# Tuning an antibody Fv against All7137

The target was the All7137 protein from Nostocaceae.

Target sequence: MIAWRLNEIMAKKRIRNKDLAAALGIDENSVHRLRRTDEMPRLTAERLNGLCIALECQPGDLIVFIPDDDTNSTITGDKPNKPKPIPVKEYLKSKVEKSQAEDIAA

Starting Fv, numbered sequentially along each chain: VH: QVQLVQSGAEVKKPGSSVKVSCKASGYTRKGYIMSWVRQAPGQGLEWIGGIVTVFDNTNYNAKFQGRVTITVDKSTTTAYMELSSLRSEDTAVYFCARGGLVLRVRGEIVWGQGTTVTVSS VL: DIQMTQSPSSLSASVGDRVTITCKASQSIDDDLAWYQQKPGKAPKFLIYAASSRASGVPDRFSGSGSGTDFTLTISSLQPEDFATYFCQQYDSLPPTFGQGTKLEIK

Modelled complex:
């Protein structure tokens, strides 16, 4: 899944809605809407550029890919079917190049 | 790492204009606020105006509205402040200062060295 | 315009003293307050933002506090290099405005 980290970055740096609204030239309701979702909102390149400039970050600090089903081992015997929480973690990136087949015995 | 270097001291007659430059070096950011602040001899600091480079919009202290123009030449990374209709009370050191769009993000303000402008007949 | 009033206008202190300078805004500015240090013939040096956050490279003997209208700058153990004039500045609304300054002199 794609994790949207705007709210986390703003909270960590103690950035208020009014601060970002002023920096982007938008109203606070628009900032509130950008923060409400756990999923990435629809963004123009211009909006993403403005966010990166104002927050002094890279797009990858705001938009993080989290592999969600790689931990679901094949159902092979005694593993019960239980709900799995979607992990929310600072998964900065397994910035490795392609993982070789060693992870994926495929 | 960003350094701001201002143009040299100027002596001007009343009624004339002055244009002070502020050149940035050692930087990569495109979005910033460049502000101009002055300090008369033995006095405090007074904000003149500023420009937000992302939107190219300017704001001026009403005290200077109509006499001041702030611009940026992005190709040379140089900001300018022009003050017209000079009076003796405009005698001051003029500073440029640069910060990011949101101060809480980085908490840094870089100042130029100041430009002394003397207005006398 | 929001007026910023500093107190005292000047003070004398000895090295090692704890010094407190106050700044009062004519209306609420939340915590949008900065502090600067200025030595004669030099540009201001950025010390504190957001009322209490130290700028990079500022020694931890400098601390700020307050919100709304009443703010303080404290130097917990005065050093010889701290003799300067100190200014507060609000940046809640345009135009940003400065206090008149507090001159800190060595006794």
């Amino acid at each position: 899944m794609i994790a949207w980290r705007l709210n986390e970055i703003m909270a960590k740096k103690r950035i208020r809605n009014k601060d970002l609204a002023a920096a982007l030239g938008i109203d606070e309701n628009s900032v509130h809407r950008l923060r409400r979702t756990d999923e990435m909102p629809r963004l123009t390149a211009e909006r993403l550029n403005g966010l990166c400039i104002a927050l002094e970050c890279q797009p990858g600090d705001l938009i993080v890919f989290i592999p969600d089903d790689d931990t679901n081992s094949t159902i092979t015997g005694d593993k019960p079917n239980k709900p799995k929480p979607i992990p929310v973690k600072e998964y900065l990136k397994s910035k490795v190049e392609k993982s070789q087949a060693e992870d994926i015995a495929a | 790492q960003v350094q701001l270097v201002q143009s040299g001291a100027e002596v001007k007659k009343p009624g004339s204009s002055v244009k002070v430059s502020c050149k940035a070096s050692g930087y990569t950011r495109k979005g910033y606020i460049m502000s101009w602040v002055r300090q008369a001899p033995g006095q405090g600091l007074e904000w003149i105006g500023g420009i937000v480079t992302v939107f190219d919009n300017t704001n001026y202290n009403a005290k200077f509205q109509g006499r001041v123009t702030i611009t940026v030449d992005k190709s040379t990374t140089t900001a300018y402040m022009e003050l017209s209709s000079l009076r003796s009370e405009d005698t001051a050191v003029y500073f440029c200062a640069r910060g990011g769009l949101v101060l809480r993000v980085r908490g840094e303000i870089v100042w130029g060295q100041g430009t002394t402008v003397t207005v006398s007949s | 315009d929001i007026q910023m009033t500093q107190s005292p206008s000047s003070l004398s202190a000895s090295v090692g003293d704890r010094v407190t300078i106050t700044c009062k805004a004519s209306q609420s500015i939340d915590d949008d307050l900065a502090w600067y240090q200025q030595k004669p013939g030099k540009a201001p040096k950025f010390l504190i933002y957001a009322a209490s956050s130290r700028a990079s490279g500022v020694p931890d003997r400098f601390s700020g506090s307050g919100s709304g209208t009443d703010f303080t700058l404290t130097i917990s153990s005065l050093q010889p290099e701290d003799f300067a004039t100190y200014f507060c500045q609000q940046y809640d609304s345009l135009p940003p405005t400065f206090g008149q300054g507090t001159k800190l002199e060595i006794k």

All structures and binding outcomes described here were computed, not measured.

## 1. Light p.Asp30Arg

Light Asp30, in CDR-L1, formed salt bridges with target Arg16 and Lys18. With arginine in its place, predicted binding appeared unaffected. The pose shifted, light Arg30 lay against target Lys18 despite their shared positive charge, and heavy Val102 gained contact with target Ile15. The added packing may have offset the less favorable charges. The starting Fv remained the parent, the best design so far and the basis for the next variant.

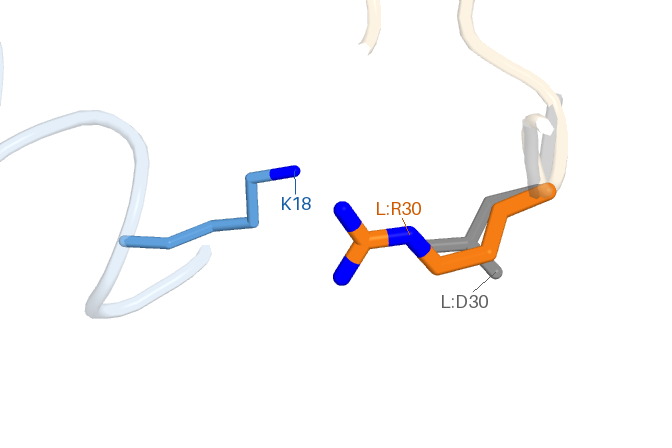
Light p.Asp30Arg near target Lys18, with the parent laid onto the new pose, the old side chain gray, the new one orange and the target blue. In every panel, a dashed line is a polar contact in that particular model; the discussion ignores those that don't recur across predictions.

## 2. Heavy p.Arg104Asp and light p.Asp31Thr

Heavy Arg104, in CDR-H3, formed a salt bridge with target Asp19 and rested against target Ile15 and the like-charged Arg16. Light Asp31, in CDR-L1, paired with that same Arg16. This double variant's predicted binding was weaker than the parent's. The complex could not be modelled reliably, so no new contacts could be assigned. Lost charge pairing was a plausible cause, but neither mutation could be blamed alone, and both were dropped.

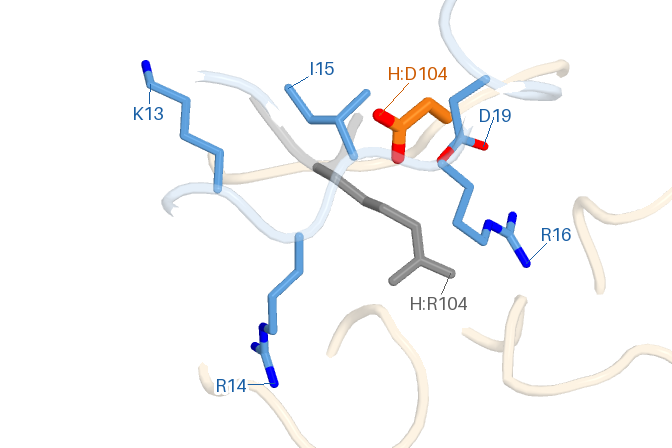
Heavy p.Arg104Asp, with the variant laid onto the parent's pose, near target Lys13, Arg14, Ile15, Arg16 and Asp19.

## 3. Heavy p.Val54Leu and heavy p.Val102Ile

Heavy Val54, in CDR-H2, touched target Ile53, while heavy Val102, in CDR-H3, touched target Asp19. The complex bearing both mutations was predicted to be far tighter than the parent's, and this variant became the parent.

In a shifted pose, heavy Leu54 met target Leu24, and heavy Ile102 nestled among target Ile15, Asp19, Leu20, Ala23 and Ala54. Light Asp32 also no longer sat near the like charge of target Asp19. Each mutation added one carbon to a nonpolar side chain, probably filling this largely hydrophobic surface more completely. Their separate contributions were not tested.

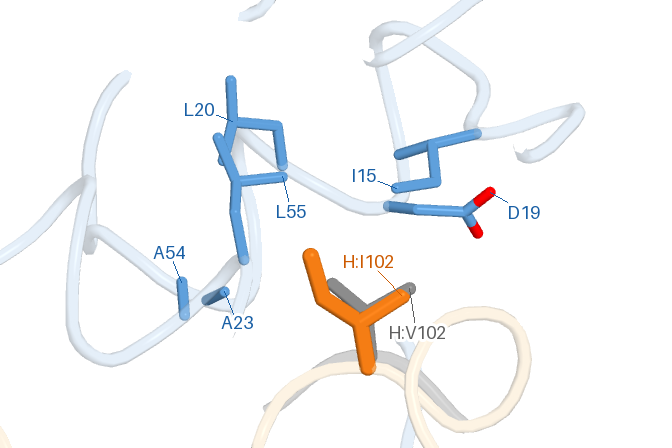
Heavy p.Val102Ile among target Ile15, Asp19, Leu20, Ala23, Ala54 and Leu55, with the parent laid onto the new pose.

## 4. Heavy p.Gly100Pro

Heavy Gly100, in CDR-H3, had no consistent contact with the target. Next to the parent, the proline variant was predicted to bind better, and it was carried forward. The pose moved, though heavy Pro100 only grazed target Glu56. Glycine allows many backbone conformations and proline few, so the gain may have come from steadying the loop that presented heavy Leu101 and Ile102.

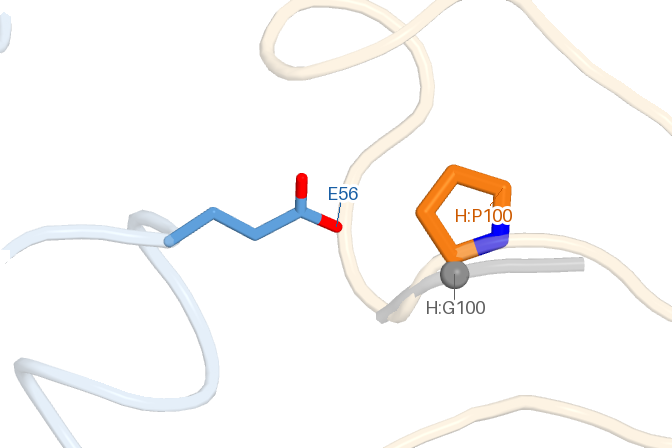
Heavy p.Gly100Pro near target Glu56.

## 5. Heavy p.Arg29Gly

Heavy Arg29, in CDR-H1, leaned on target Glu56 and formed a salt bridge with it. In the presence of glycine, modelled binding appeared unchanged, and the parent was kept. The pose shifted, and heavy Gly29 made no lasting contact. The bridge may have been dispensable because heavy Arg106 could also pair with target Glu56.

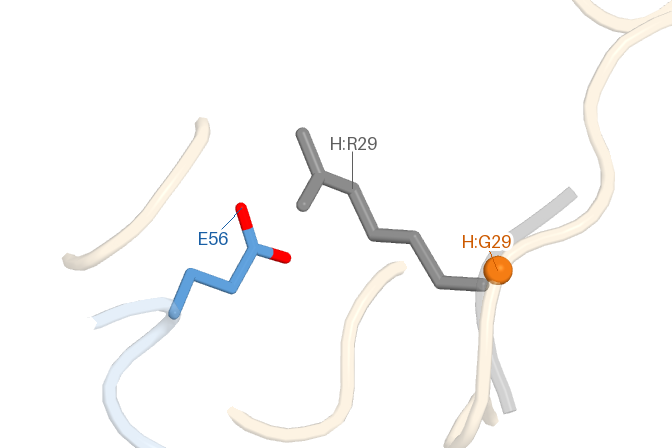
Heavy p.Arg29Gly near target Glu56.

## 6. Heavy p.Arg104Glu

In this parent, heavy Arg104 hydrogen-bonded to the backbone of target Arg14, lay against target Ile15 and Arg16, and paired with target Asp19. It also sat near the positive charges of both target arginines. The glutamate variant's computed binding was far weaker than the parent's, and it was set aside.

The pose changed, those contacts disappeared, and heavy Glu104 sat close to the negative charge of target Asp19. An acid might have seemed suited to the neighboring arginines, but the salt bridge, hydrogen bond and packing apparently mattered more.

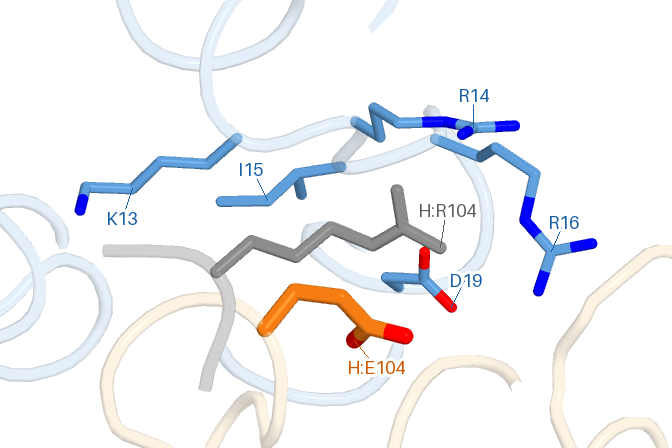
Heavy p.Arg104Glu with target Lys13, Arg14, Ile15, Arg16 and Asp19.

## 7. Heavy p.Arg104Asp

The same heavy Arg104, which spanned the target from the Arg14 backbone to Asp19, was changed to aspartate, this time alone. The resulting complex was predicted to be far looser than the parent's, so arginine stayed.

In the altered pose, heavy Asp104 only brushed target Lys13 and Arg14. Both acids were costly, although only glutamate sat near target Asp19. The shared cause was therefore probably the loss of arginine's interactions, more than repulsion alone.

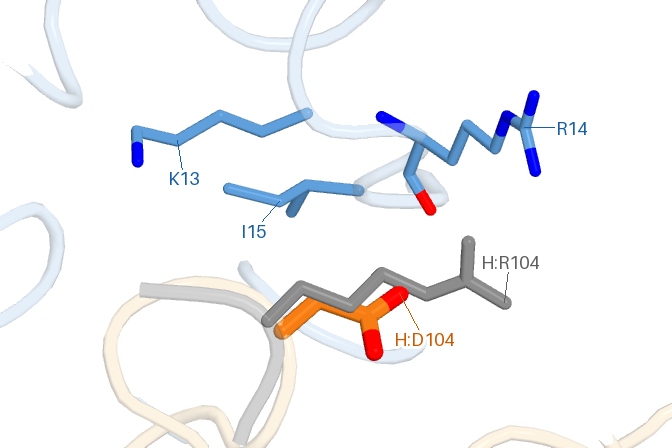
Heavy p.Arg104Asp near target Lys13, Arg14 and Ile15, with the parent laid onto the new pose.

## 8. Heavy p.Lys30Pro

Heavy Lys30, in CDR-H1, made only glancing contact with target Ile53. Compared with the parent, the proline variant was expected to bind better, and it became the new parent. Heavy Pro30 settled against target Ile53. Its compact nonpolar ring probably suited that helical isoleucine better than a flexible, charged lysine did, and it may also have stiffened the loop.

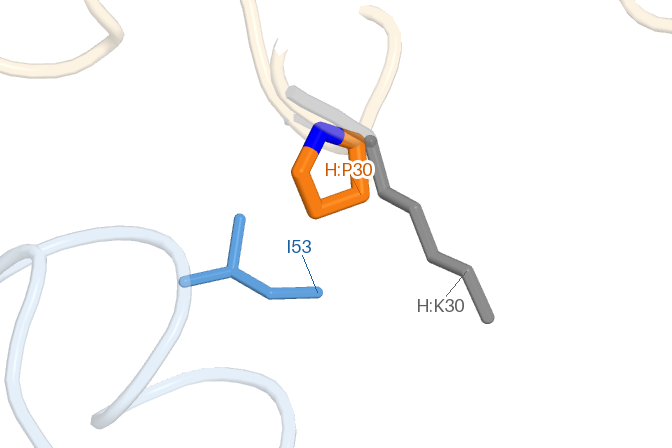
Heavy p.Lys30Pro near target Ile53.

## 9. Heavy p.Gly99Asp

Heavy Gly99, at the base of CDR-H3, had no regular partner on the target. With aspartate there, predicted binding appeared diminished, and glycine was retained. Heavy Asp99 found no partner either, but the pose shifted and heavy Leu54 lost a contact with target Gly50. The effect seemed indirect: a charged side chain where there had been none may have disturbed the loop and the way the Fv sat.

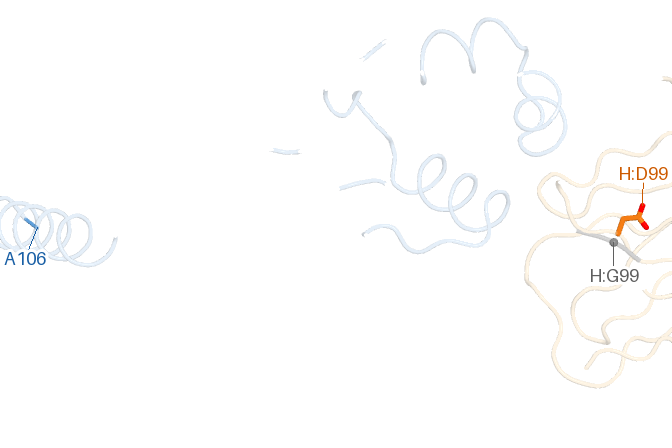
Heavy p.Gly99Asp with target Ala106.

## 10. Light p.Leu94Met

Light Leu94, in CDR-L3, rested on Ala101 in the target's C-terminal helix. The methionine variant's predicted binding was on par with that of the parent, which stayed in place. Light Met94 held no persistent contact, suggesting that this small hydrophobic touch had contributed little.

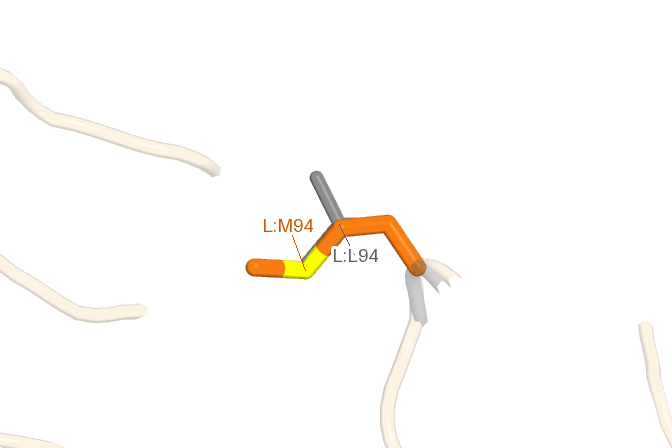
Light p.Leu94Met, with the parent laid onto the new pose and no target residue near enough to draw.

## 11. Heavy p.Asn59Val

Heavy Asn59, in CDR-H2, just reached target Gln100. The complex bearing valine was predicted to be about as tight as the parent's, and the mutation was not kept. Heavy Val59 did not engage the target. A nonpolar side chain generally helps when it becomes buried, and this one apparently found no target surface to cover.

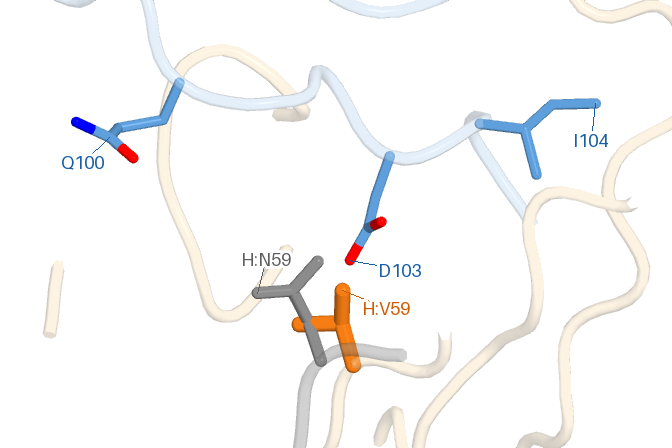
Heavy p.Asn59Val with target Gln100, Asp103 and Ile104.

## 12. Light p.Ser93Arg

Light Ser93, in CDR-L3, lay against target Lys98. Next to the parent, the arginine variant was predicted to bind equally well, so serine stayed. The pose moved, leaving light Arg93 without a stable contact. Its long side chain may have avoided the like-charged lysine by facing solvent at little cost.

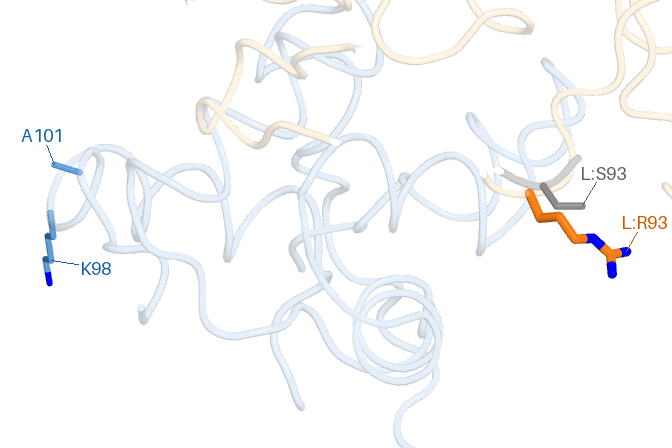
Light p.Ser93Arg with target Lys98 and Ala101.

## 13. Light p.Tyr91Leu

Light Tyr91, in CDR-L3, contacted target Glu102 and Ala105, and its backbone hydrogen-bonded to that of Glu102. In the presence of leucine, computed binding appeared unaffected, and the parent was unchanged. The pose shifted, and light Leu91 kept none of these interactions. That so much could be lost suggested that the target's C-terminal helix mattered less than its contacts implied.

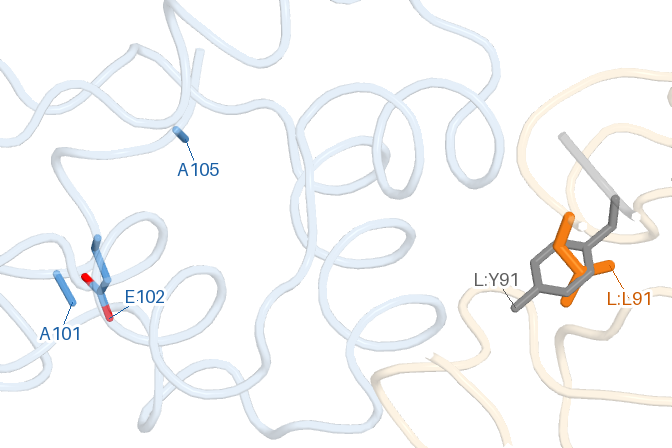
Light p.Tyr91Leu with target Ala101, Glu102 and Ala105.

## 14. Heavy p.Gly50Glu

Heavy Gly50, in CDR-H2, made no sustained contact with the target. The glutamate variant's modelled binding was comparable to the parent's, and it was not carried forward. Heavy Glu50 also stayed unengaged, while a change in pose gave light Asp31 a salt bridge with target Arg14. That pair brought no evident net gain, perhaps because water competes well for exposed charges.

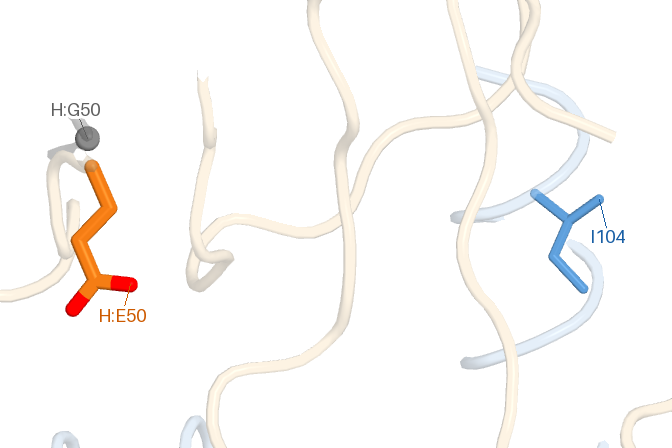
Heavy p.Gly50Glu with target Ile104.

## 15. Heavy p.Gly31Tyr

Heavy Gly31, in CDR-H1, lightly touched target Ile53. The complex bearing tyrosine was predicted to be looser than the parent's, so glycine was kept.

Heavy Tyr31 pressed against target Ile53, but the pose shifted. Heavy Pro30 lost that same isoleucine, heavy Leu54 lost target Leu24 and Gly50, and light Asp32 approached the like-charged target Asp19. The bulky ring probably made its own contact by displacing neighbors that already fitted.

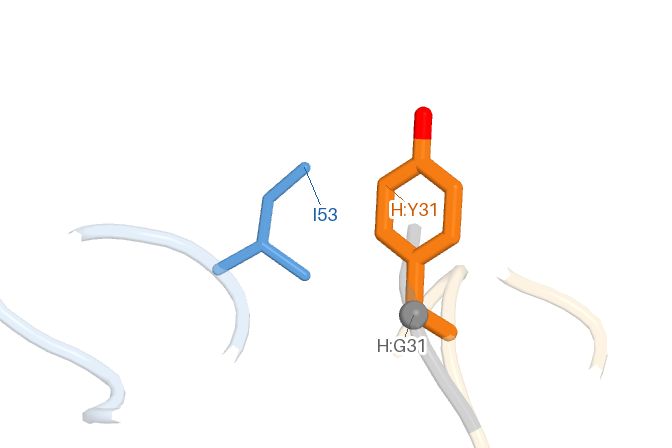
Heavy p.Gly31Tyr near target Ile53.

## 16. Light p.Gln89Met

Light Gln89, in CDR-L3, sat against target Ala105. The methionine variant was expected to bind about as well as the parent and was not adopted. The pose changed, and light Met89 had no dependable contact. Once again, a contact with the target's C-terminal helix seemed expendable.

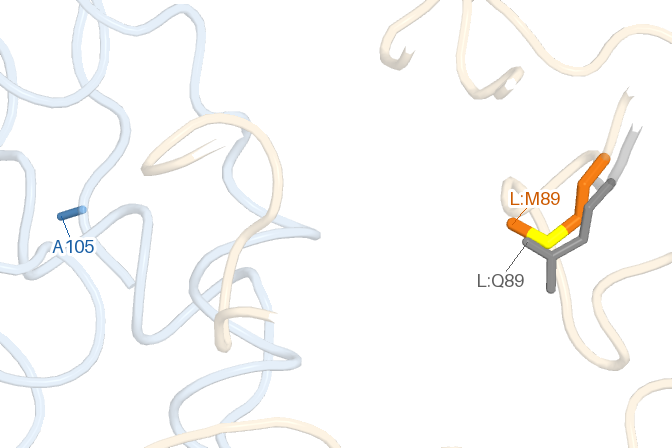
Light p.Gln89Met with target Ala105.

## 17. Light p.Ser93Ile

Light Ser93, the neighbor of target Lys98, was next replaced by isoleucine. With this mutation, predicted binding appeared unchanged, and the parent stood. Light Ile93 did not hold the target in the shifted pose. Since neither a charged nor a branched nonpolar replacement mattered, this position probably contributed little.

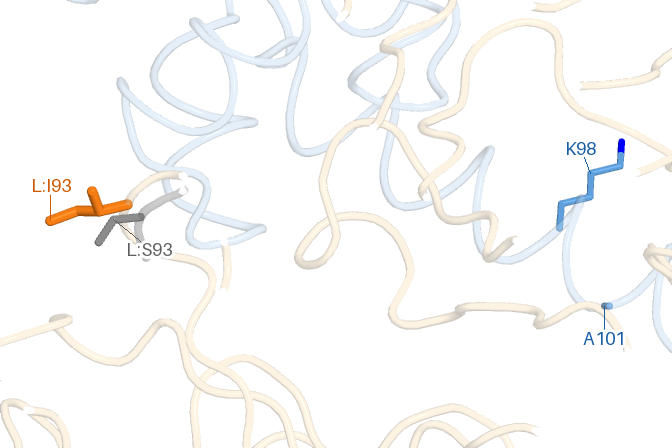
Light p.Ser93Ile with target Lys98 and Ala101.

## 18. Light p.Asp92Tyr

Light Asp92, in CDR-L3, formed a salt bridge with target Lys18. The tyrosine variant's computed binding was level with the parent's, and aspartate was retained. Light Tyr92 only skimmed target Lys18, and light Asp31 lost its bridge to target Arg16. Light Asp30 and Asp32 may have been enough to complement this basic patch.

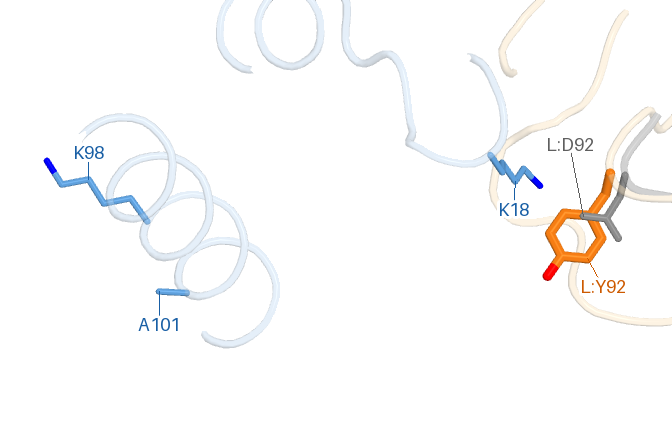
Light p.Asp92Tyr with target Lys18, Lys98 and Ala101.

## The best design and what the predictions favored

The best design was variant 8, which carried heavy p.Lys30Pro, p.Val54Leu, p.Gly100Pro and p.Val102Ile with an unchanged light chain. It was predicted to bind far better than the starting Fv, and its interface was modelled with confidence.

Final Fv: VH: QVQLVQSGAEVKKPGSSVKVSCKASGYTRPGYIMSWVRQAPGQGLEWIGGIVTLFDNTNYNAKFQGRVTITVDKSTTTAYMELSSLRSEDTAVYFCARGPLILRVRGEIVWGQGTTVTVSS VL: DIQMTQSPSSLSASVGDRVTITCKASQSIDDDLAWYQQKPGKAPKFLIYAASSRASGVPDRFSGSGSGTDFTLTISSLQPEDFATYFCQQYDSLPPTFGQGTKLEIK

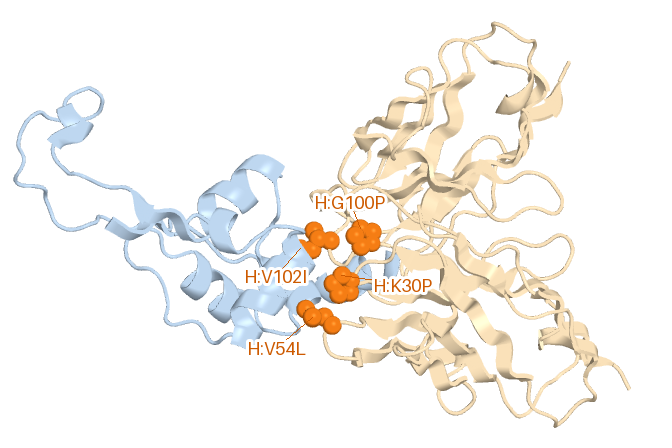
The whole final complex, with the target pale blue, the Fv pale orange and the side chains that differ from the start as orange spheres.

The predictions favored close nonpolar packing by the heavy chain on the target surface around Ile15, Leu20, Ala23, Leu24, Ile53 and Ala54. Heavy Leu54 and Ile102, introduced together, gave the largest gain, and heavy Phe55, Leu101 and Val105 lined the same region but were never varied. Proline was favored at heavy positions 30 and 100, probably for its rigidity and, at 30, its fit against target Ile53.

Among the charged residues tested, heavy Arg104 mattered most, its long, positive side chain reaching both target Asp19 and the backbone of target Arg14. The light-chain aspartates complemented target Arg16 and Lys18, but light Asp30 and Asp92 were individually replaceable, as was heavy Arg29. The tested contacts with the target's C-terminal stretch, from Lys98 onward, also made little predicted difference.

The models argued against an acid at heavy position 104, aspartate at heavy 99 and a bulky ring at heavy 31. They favored a binder that kept heavy Arg104 and those two glycines while filling the hydrophobic surface snugly, without crowding the residues already seated there.